A tryptophan on one of the target's helices lies at the heart of this site, with aliphatic side chains beside it and charged ones around the rim. The target is a DUF4254 domain-containing protein from Nocardia, possibly just one domain of it, and the binder is a 63-residue minibinder that meets it with two helices.

Target sequence: MTALPSKVLLVQACTGIATPDHPVLLACQELACLHKARLDYSITDIPEIDSARRKAVREVDRWLSASGTQAPTAPFLHTETVGMVIDRIAEYSIAAQAGSAQGVLELHRHYLWQRMSELAVAYEDLASEIYAGRRRVPDLADPRPQTCGLTIRQANT

Starting binder: SEQELKEAIDKVAVGYVKVADLQSKAQRAQNDGDFDSAEEFRRQLAEAIIQLAENLREERRLQ

Here is the predicted structure of the unmutated complex.
Amino acid sequence: MTALPSKVLLVQACTGIATPDHPVLLACQELACLHKARLDYSITDIPEIDSARRKAVREVDRWLSASGTQAPTAPFLHTETVGMVIDRIAEYSIAAQAGSAQGVLELHRHYLWQRMSELAVAYEDLASEIYAGRRRVPDLADPRPQTCGLTIRQANT
Amino acid sequence: SEQELKEAIDKVAVGYVKVADLQSKAQRAQNDGDFDSAEEFRRQLAEAIIQLAENLREERRLQ
Repeated sequence: MTALPSKVLLVQACTGIATPDHPVLLACQELACLHKARLDYSITDIPEIDSARRKAVREVDRWLSASGTQAPTAPFLHTETVGMVIDRIAEYSIAAQAGSAQGVLELHRHYLWQRMSELAVAYEDLASEIYAGRRRVPDLADPRPQTCGLTIRQANT
Repeated sequence: SEQELKEAIDKVAVGYVKVADLQSKAQRAQNDGDFDSAEEFRRQLAEAIIQLAENLREERRLQ
């Protein structure tokens, strides 16, 4: 499996269905679990949860980079990485599912479902644009070694 | 047209009802320990979520 998963598979991963053994889908499952834990007000490890979310996002983006899919010459730059988009889909998916419980206003429930559903389609549109060579995502991998804060000077000047 | 827009608005409204209903059914089946039904409702939910997005896109196009 070398392609980005479909929006349907991504949504299935976020809603708790068993997924194929694809690194992006596994990361999406992880992000959904982390967002569910983040909503549990009895959890005190918010910084650890958010660190794990950043790691899962980096795993998606590293996988995409390793796949060789992006065209460096693509003229349009998207504002977020694919992993960041997936993290946001997982966030709204979990919020929408939780909002189906009691006490949430109908208008707010519609907003959450709208955001989740539109981001899923936007993800697949982004994937299509990447494969077409029209669009690229930011390279947010930090080139700096862990032990040096100034090593990017030569690349920047 | 105005008639096409009204139909698109109606499809969006039906879409919200469907996703809410499927989520409730999935949660009830999960709570009841009927994991096969819960998984089936979640598969239907995933499809309904995508259909909602498509209906929202069409509604915007007609506005």

Every structure here is computed, and every statement about binding rests on prediction rather than measurement.

At the start, binder Val19 and Gln23 on helix 1 and Leu45, Ile49 and Leu52 on helix 2 surround target Trp113. Further along helix 2, Arg57 and Arg60 form salt bridges with target Asp125 and Glu118. Mutations always refer to the binder, and each variant is built on and compared with the reference, the best design up to that point.

## Variant 1

The binder with Tyr16Gly+Arg57Tyr should bind far less avidly than the reference. Tyr16 packs against target His110 and Gln114, a surface that glycine has no side chain to cover, and tyrosine at 57 lacks the charge to pair with target Asp125. No reliable pose emerges, so the new contacts are unknown and either loss could be responsible.

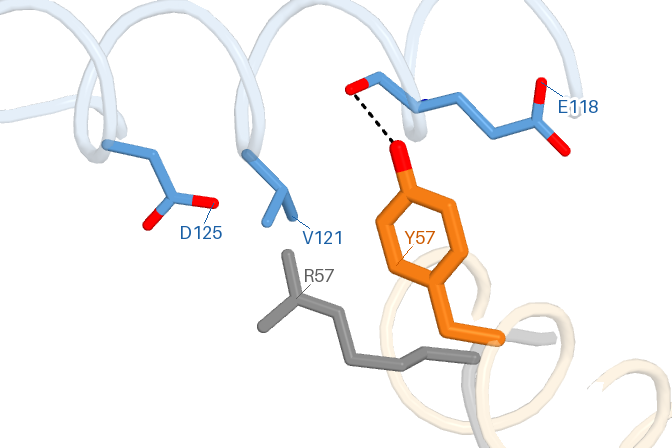
Arg57Tyr near target Glu118, Val121 and Asp125, with the old side chain gray, the new one orange and target residues blue, as in the other close-ups. Throughout, dashed lines are the polar contacts of just the one model drawn; the text follows the consensus of the predictions, so the two can differ.

## Variant 2

With Gln23Leu+Leu45Met, the binder likely ranks below the reference. Gln23 touches both target Gln97 and Trp113, whereas leucine keeps only Gln97. On helix 2, Met45 leaves the tryptophan for target Thr15. Both mutations thus uncover the indole ring, which plausibly costs nonpolar burial.

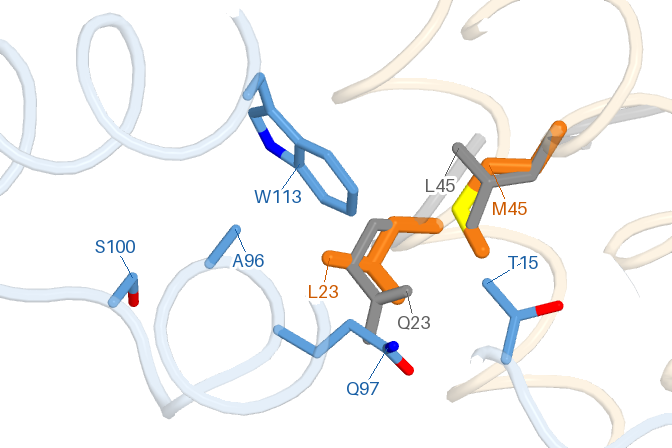
Gln23Leu and Leu45Met among target Thr15, Gln97 and Trp113.

## Variant 3

The prediction for Glu39Arg+Arg42Trp+Leu56Arg is severely impaired binding. In the reference, Glu39 and Arg42 rest on target loop residue Ile17, Arg42 hydrogen bonds to the backbone of target Thr15, and Leu56 lies against target Gln114 and Glu118. The variant has no dependable pose. Added bulk and rearranged charge may disturb both ends of helix 2, but the three effects cannot be separated.

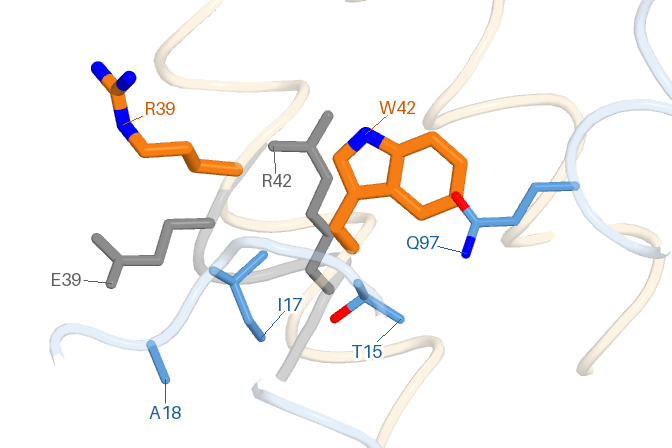
Arg42Trp and Glu39Arg beside target Thr15, Ile17 and Gln97.

## Variant 4

Carrying Gln23Val+Arg60Met, the binder is predicted to be much weaker than the reference. The shorter Val23 retains target Trp113 but not Gln97, and neutral Met60 gives up the salt bridge to target Glu118 without finding another partner. The pose shifts, parting binder Arg43, Leu52 and Leu56 from target Ile17, Trp113 and Glu118, respectively.

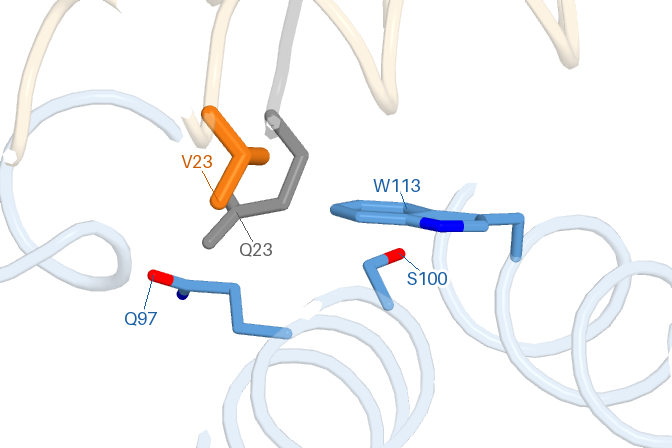
Gln23Val facing target Gln97, Ser100 and Trp113.

## Variant 5

Ile50Val+Arg60Lys greatly weakens modelled binding, although both mutations look conservative. Ile50 packs against target Lys7, while valine, one carbon smaller, makes no lasting contact. Lys60 keeps the positive charge but loses target Glu118 and only grazes Glu106. The binder adopts a different pose, so these losses may be consequences of the move as much as its causes.

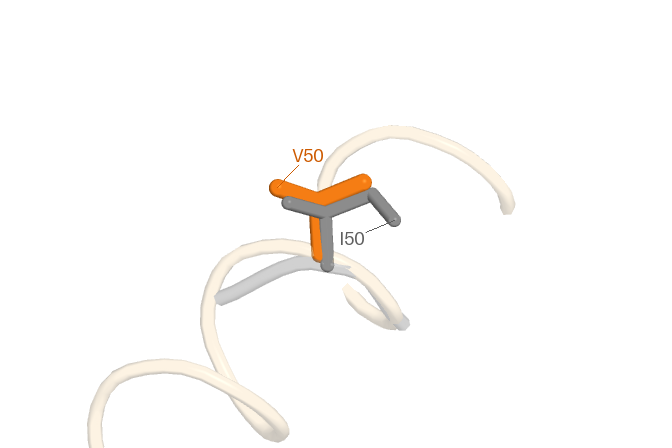
Ile50Val, with the old binder laid onto the new pose and no target residue near enough to draw.

## Variant 6

Calculations indicate that Tyr16Ser+Leu52Asn+Arg57Leu strongly disfavors complex formation. Small polar side chains replace those packed against target His110, Gln114 and Trp113, while a hydrocarbon replaces the partner of target Asp125. Giving up burial and charge pairing together may be why the model cannot settle on a pose.

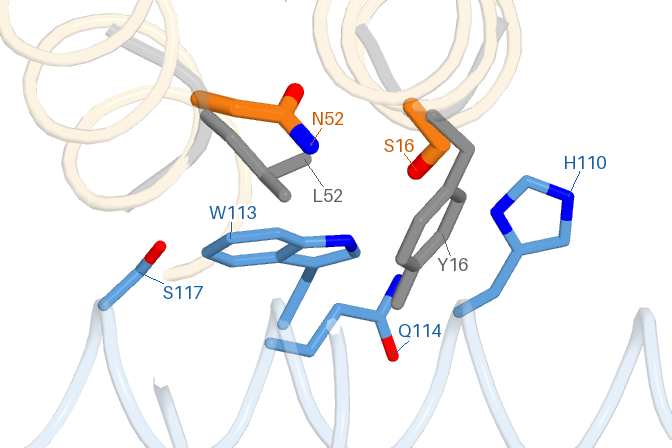
Tyr16Ser and Leu52Asn near target His110, Trp113, Gln114 and Ser117.

## Variant 7

The binder with Tyr16Gly+Leu56Val is expected to bind less tightly than the reference. Val56 preserves leucine's contacts with target Gln114 and Glu118, but Gly16 only brushes target His110. Binder Leu52 picks up target Gln114 as Leu45 loses Trp113. The contacts point to the missing tyrosine ring as the likelier cost, though neither mutation is tested alone.

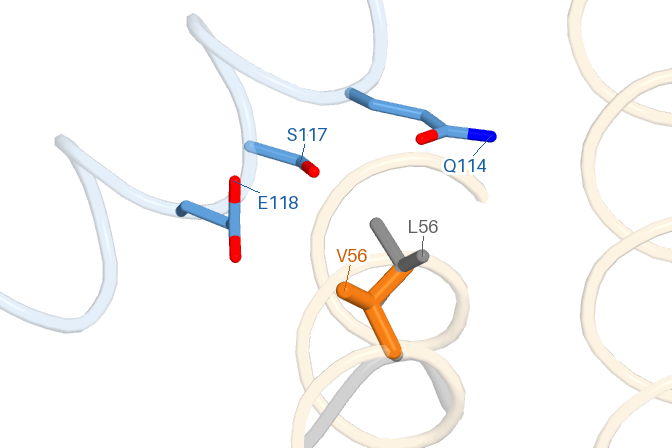
Leu56Val against target Gln114, Ser117 and Glu118.

## Variant 8

With Ala20Ile+Arg42Ser, the binder likely ranks above the reference. Ala20 has no steady partner, whereas isoleucine reaches target Arg109, whose long aliphatic stem can suit a hydrophobic neighbor. Ser42 stays on target Ile17 and trades the hydrogen bond to the Thr15 backbone for one to target Gln12.

Binder Gln30 and Ala46 gain target Ile17 and Val8, while Arg43, Leu45 and Ala53 lose Ile17, Trp113 and Val121, respectively. Either mutation could supply the benefit, and both are carried forward in the new reference.

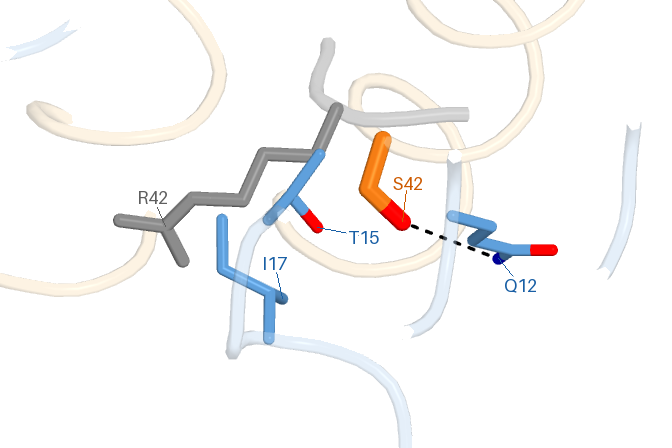
Arg42Ser beside target Gln12, Thr15 and Ile17.

## Variant 9

The model gives Ala46Ile+Arg57Lys sharply impaired binding. Lys57 still pairs with target Asp125. Ala46 sits against target Val8, Val11 and Gln12, and isoleucine exchanges Val8 for Thr15. The pose shifts: helix 2 gains contacts with target Lys7, Val8 and Val11, but binder Tyr16, Ile20 and Gln23 lose target Trp113, Arg109 and Gln97. Extra bulk at 46 may be levering helix 1 away.

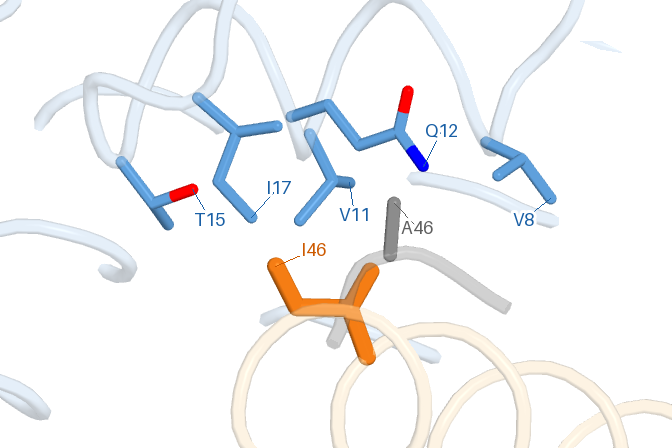
Ala46Ile among target Val8, Val11, Gln12, Thr15 and Ile17.

## Variant 10

Carrying Tyr16His+Ala53Ser, the binder falls far behind the reference in predicted binding. His16 hydrogen bonds to target His110 but lacks tyrosine's contact with Trp113, and Ser53 packs on target Ser117 as alanine does. Helix 2 gains contacts with target Val8 and Gln12, while binder Val19, Ile20 and Gln23 release target Trp113, Arg109 and Gln97. New hydrogen bonding apparently cannot make up for a loosened helix 1.

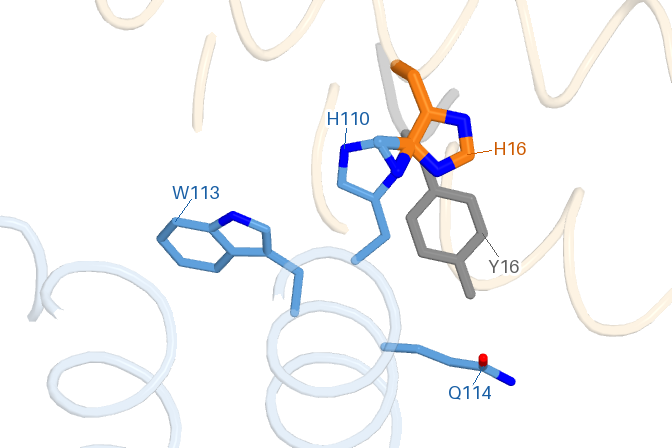
Tyr16His next to target His110, Trp113 and Gln114.

## Variant 11

Gln23Thr+Glu39Asn+Ile50Trp drastically weakens predicted binding and leaves no trustworthy pose. Glu39 hardly touches the target, so the other mutations are more suspect. Threonine may be too short to span target Gln97 and Trp113 as Gln23 does, and an indole may not fit where Ile50 meets target Lys7.

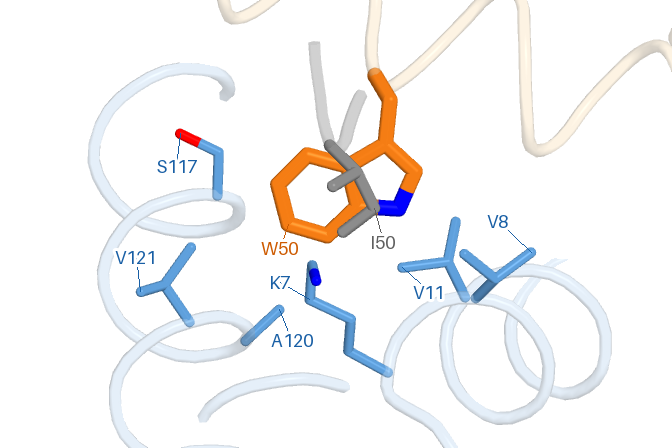
Ile50Trp near target Lys7, Val8, Val11, Ser117, Ala120 and Val121.

## Variant 12

By calculation, Gln30Asp+Ile50Leu heavily disfavors the complex. Asp30 stays on target Ile17, though it brings a charge to that nonpolar side chain. Leu50 keeps target Lys7 and adds Val8 and Val11. Meanwhile, binder Ile20, Gln23 and Ile49 lose target Arg109, Trp113 and Ser117, suggesting that the local gain comes at the expense of the center.

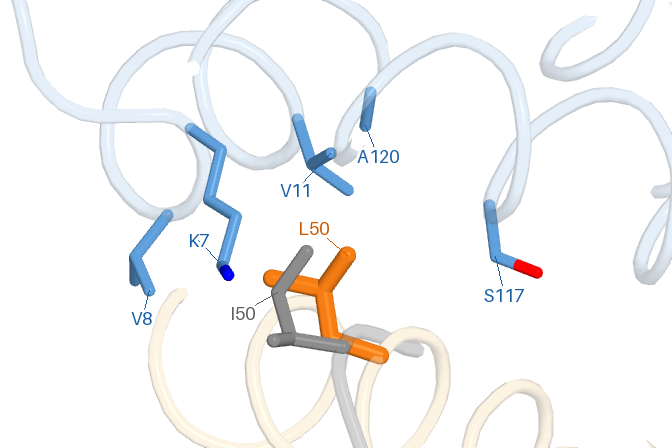
Ile50Leu against target Lys7, Val8 and Val11.

## Variant 13

The binder with Ala26Arg+Ser42Pro+Arg43Lys should bind much more weakly than the reference. Arg26 reaches further than alanine and hydrogen bonds to target Gln97, and Lys43 settles on target Ile17. Pro42, however, loses serine's bond to target Gln12 and, lacking a backbone NH, may distort helix 2. Helix 1 gains contacts with target His110 and Gln114, but binder Gln30 leaves target Ile17 and Ala46 leaves target Val8 and Val11.

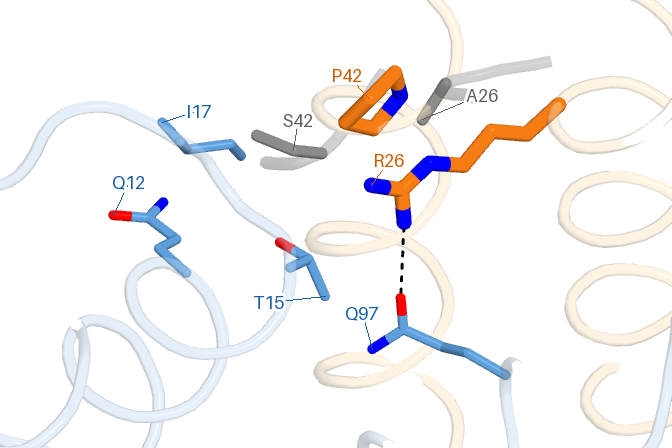
Ser42Pro and Ala26Arg near target Gln12, Thr15, Ile17 and Gln97.

## Variant 14

With Gln23His+Ala53Gly, the binder is predicted to rank above the reference. His23 keeps both target Gln97 and Trp113, offering a flat, polar ring suited to an amide and an indole. Gly53 only skims target Ser117, where alanine packs, and removing the methyl may let helix 2 settle closer.

Consistent with that, binder Ile50 gains target Val8, Leu52 gains target Ser117, and Glu54 forms a salt bridge with target Lys7. Contacts from binder Gln30, Ser42 and Ala46 to target Ile17, Gln12 and Val8 lapse. The pair shares the credit and enters the reference.

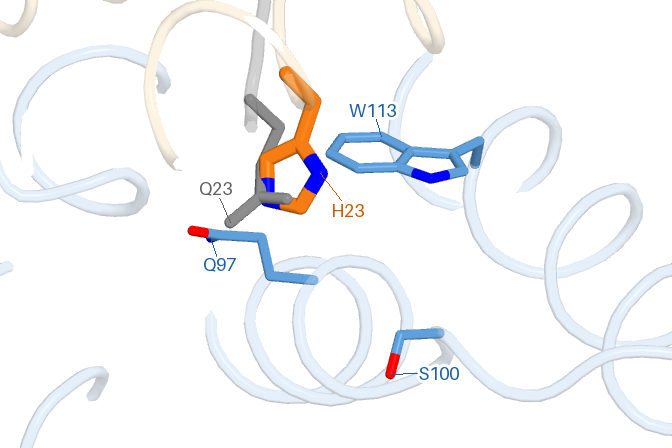
Gln23His facing target Gln97, Ser100 and Trp113.

## Variant 15

Modelling of Glu47Arg+Glu54Asn+Arg60Ile points to impaired binding. Arg47 packs on target Val8, which glutamate barely reaches, and binder Ala46 regains it too. Arg60 has no steady partner in this reference, and isoleucine only grazes target Gln114. The clearest loss is at 54, where a hydrogen bond to target Ser117 replaces the salt bridge to Lys7. Making the binder more positive near that lysine may also hurt.

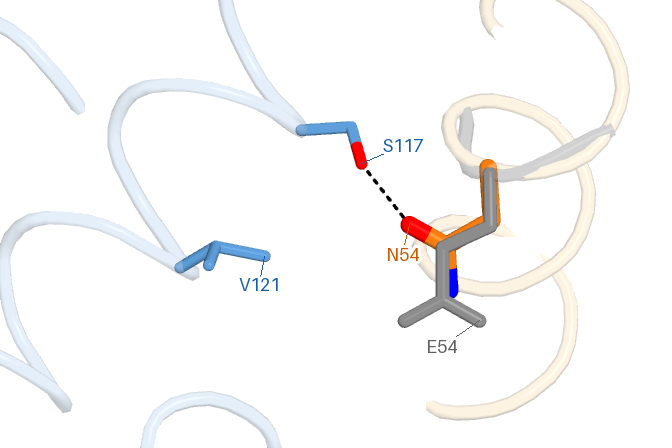
Glu54Asn near target Ser117 and Val121, with the old binder laid onto the new pose.

## Variant 16

Carrying Arg43Gln+Ile49Leu, the binder is essentially unchanged in predicted binding. Gln43 turns a glancing contact into a hydrogen bond with target Gln12. Leu49 covers target Val11, Trp113 and Met116 as isoleucine does, and meets Ser117 through a backbone hydrogen bond instead of packing. This hydrophobic patch seems to accept either isomer. Neither mutation is retained.

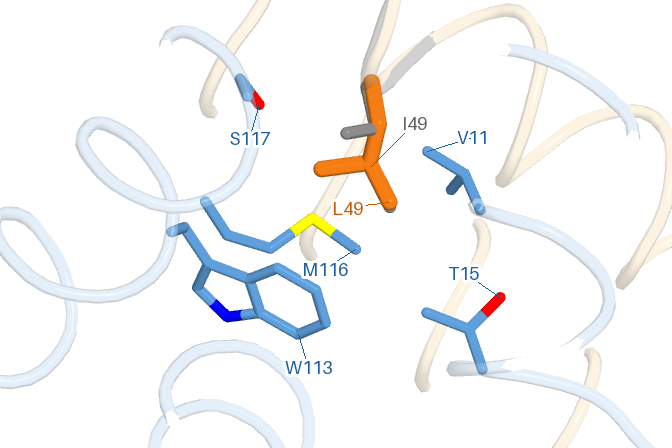
Ile49Leu among target Val11, Trp113, Met116 and Ser117.

## Variant 17

Tyr16Gly+Val17Ser+Leu56Val strengthens predicted binding. Gly16 gives up tyrosine's packing on target His110 and Trp113, Ser17 only brushes His110 where valine has no steady contact, and Val56 keeps target Gln114 and Glu118. The gains lie elsewhere: binder Val12 reaches target Gln114, Ile20 reaches His110 and Leu52 reaches Trp113, although Ser42 leaves target Ile17.

Two of these mutations lower predicted binding in variant 7. Here Ile20, absent then, may take over the surface the tyrosine vacates, but Ser17 and the other intervening mutations could equally matter. All three are carried forward.

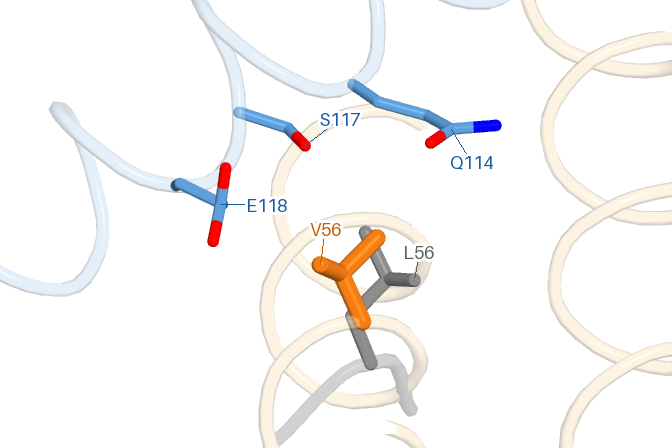
Leu56Val alongside target Gln114, Ser117 and Glu118.

## Variant 18

Calculations suggest that Gln30Arg+Ala46Glu works strongly against complex formation. Gln30 barely meets target Ile17, whereas Ala46 packs directly on target Gln12. With no credible pose, the cause is uncertain, but glutamate at 46 would bring both bulk and charge close to target Val8 and Val11.

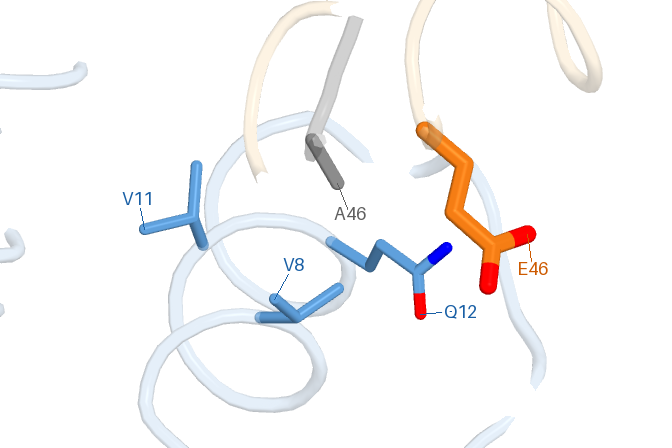
Ala46Glu beside target Val8, Val11 and Gln12.

## Variant 19

The binder with Ala13Leu+Ile50Met should bind far less well than the reference. Leu13, like alanine, scarcely touches target His110. Met50 keeps target Lys7 and Val8 and adds Val11, while binder Ser42 and Leu45 gain target Ile17 and Thr15. These contacts do not explain the drop.

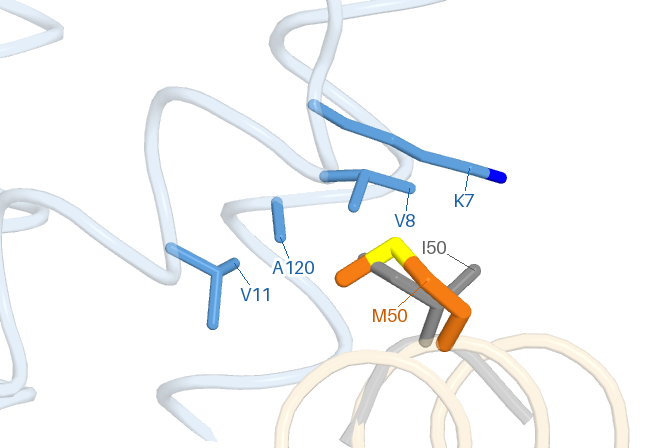
Ile50Met near target Lys7, Val8, Val11 and Ala120.

## The resulting design

The best design is variant 17, which carries Tyr16Gly+Val17Ser+Ala20Ile+Gln23His+Arg42Ser+Ala53Gly+Leu56Val relative to the start. It is predicted to bind far better than the starting binder, with a confidently modelled interface.

Final binder: SEQELKEAIDKVAVGGSKVIDLHSKAQRAQNDGDFDSAEEFSRQLAEAIIQLGENVREERRLQ

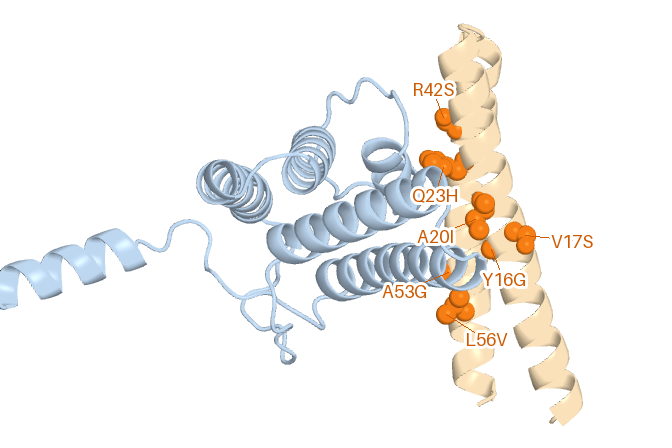
The final complex, with the target pale blue, the binder pale orange and side chains that differ from the start as orange spheres.

## What the target wants

The predictions favor enclosing target Trp113 from both helices, with aliphatic side chains at binder positions 19, 20, 49 and 52. Ile20 also covers target Arg109 and His110, and isoleucine or leucine at 49 reaches target Val11 and Met116. Position 23 does best with histidine or glutamine, which span target Gln97 and Trp113. Binder Val12 and Val56 add packing on target Gln114.

Where helix 2 lies close to the target, the models prefer small residues: alanine at 46, and glycine at 53, whose backbone hydrogen bonds to target Ser117. Isoleucine remains the choice at 50, against target Lys7 and Val8, since variants with valine, leucine, methionine or tryptophan there are all predicted to be much weaker. At the rim, the favored design pairs binder Glu54, Arg57 and Arg60 with target Lys7, Asp125 and Glu118, although the Arg60 bridge comes and goes and lies near the like charge of target Arg115.

The predictions argue against bulk or charge at 46, proline at 42, removing the rim charges, and gaining contacts on helix 2 while helix 1 loses its hold. Tyr16 appears dispensable only in the right surroundings. Because every variant combines mutations, each of these preferences is an inference from combinations.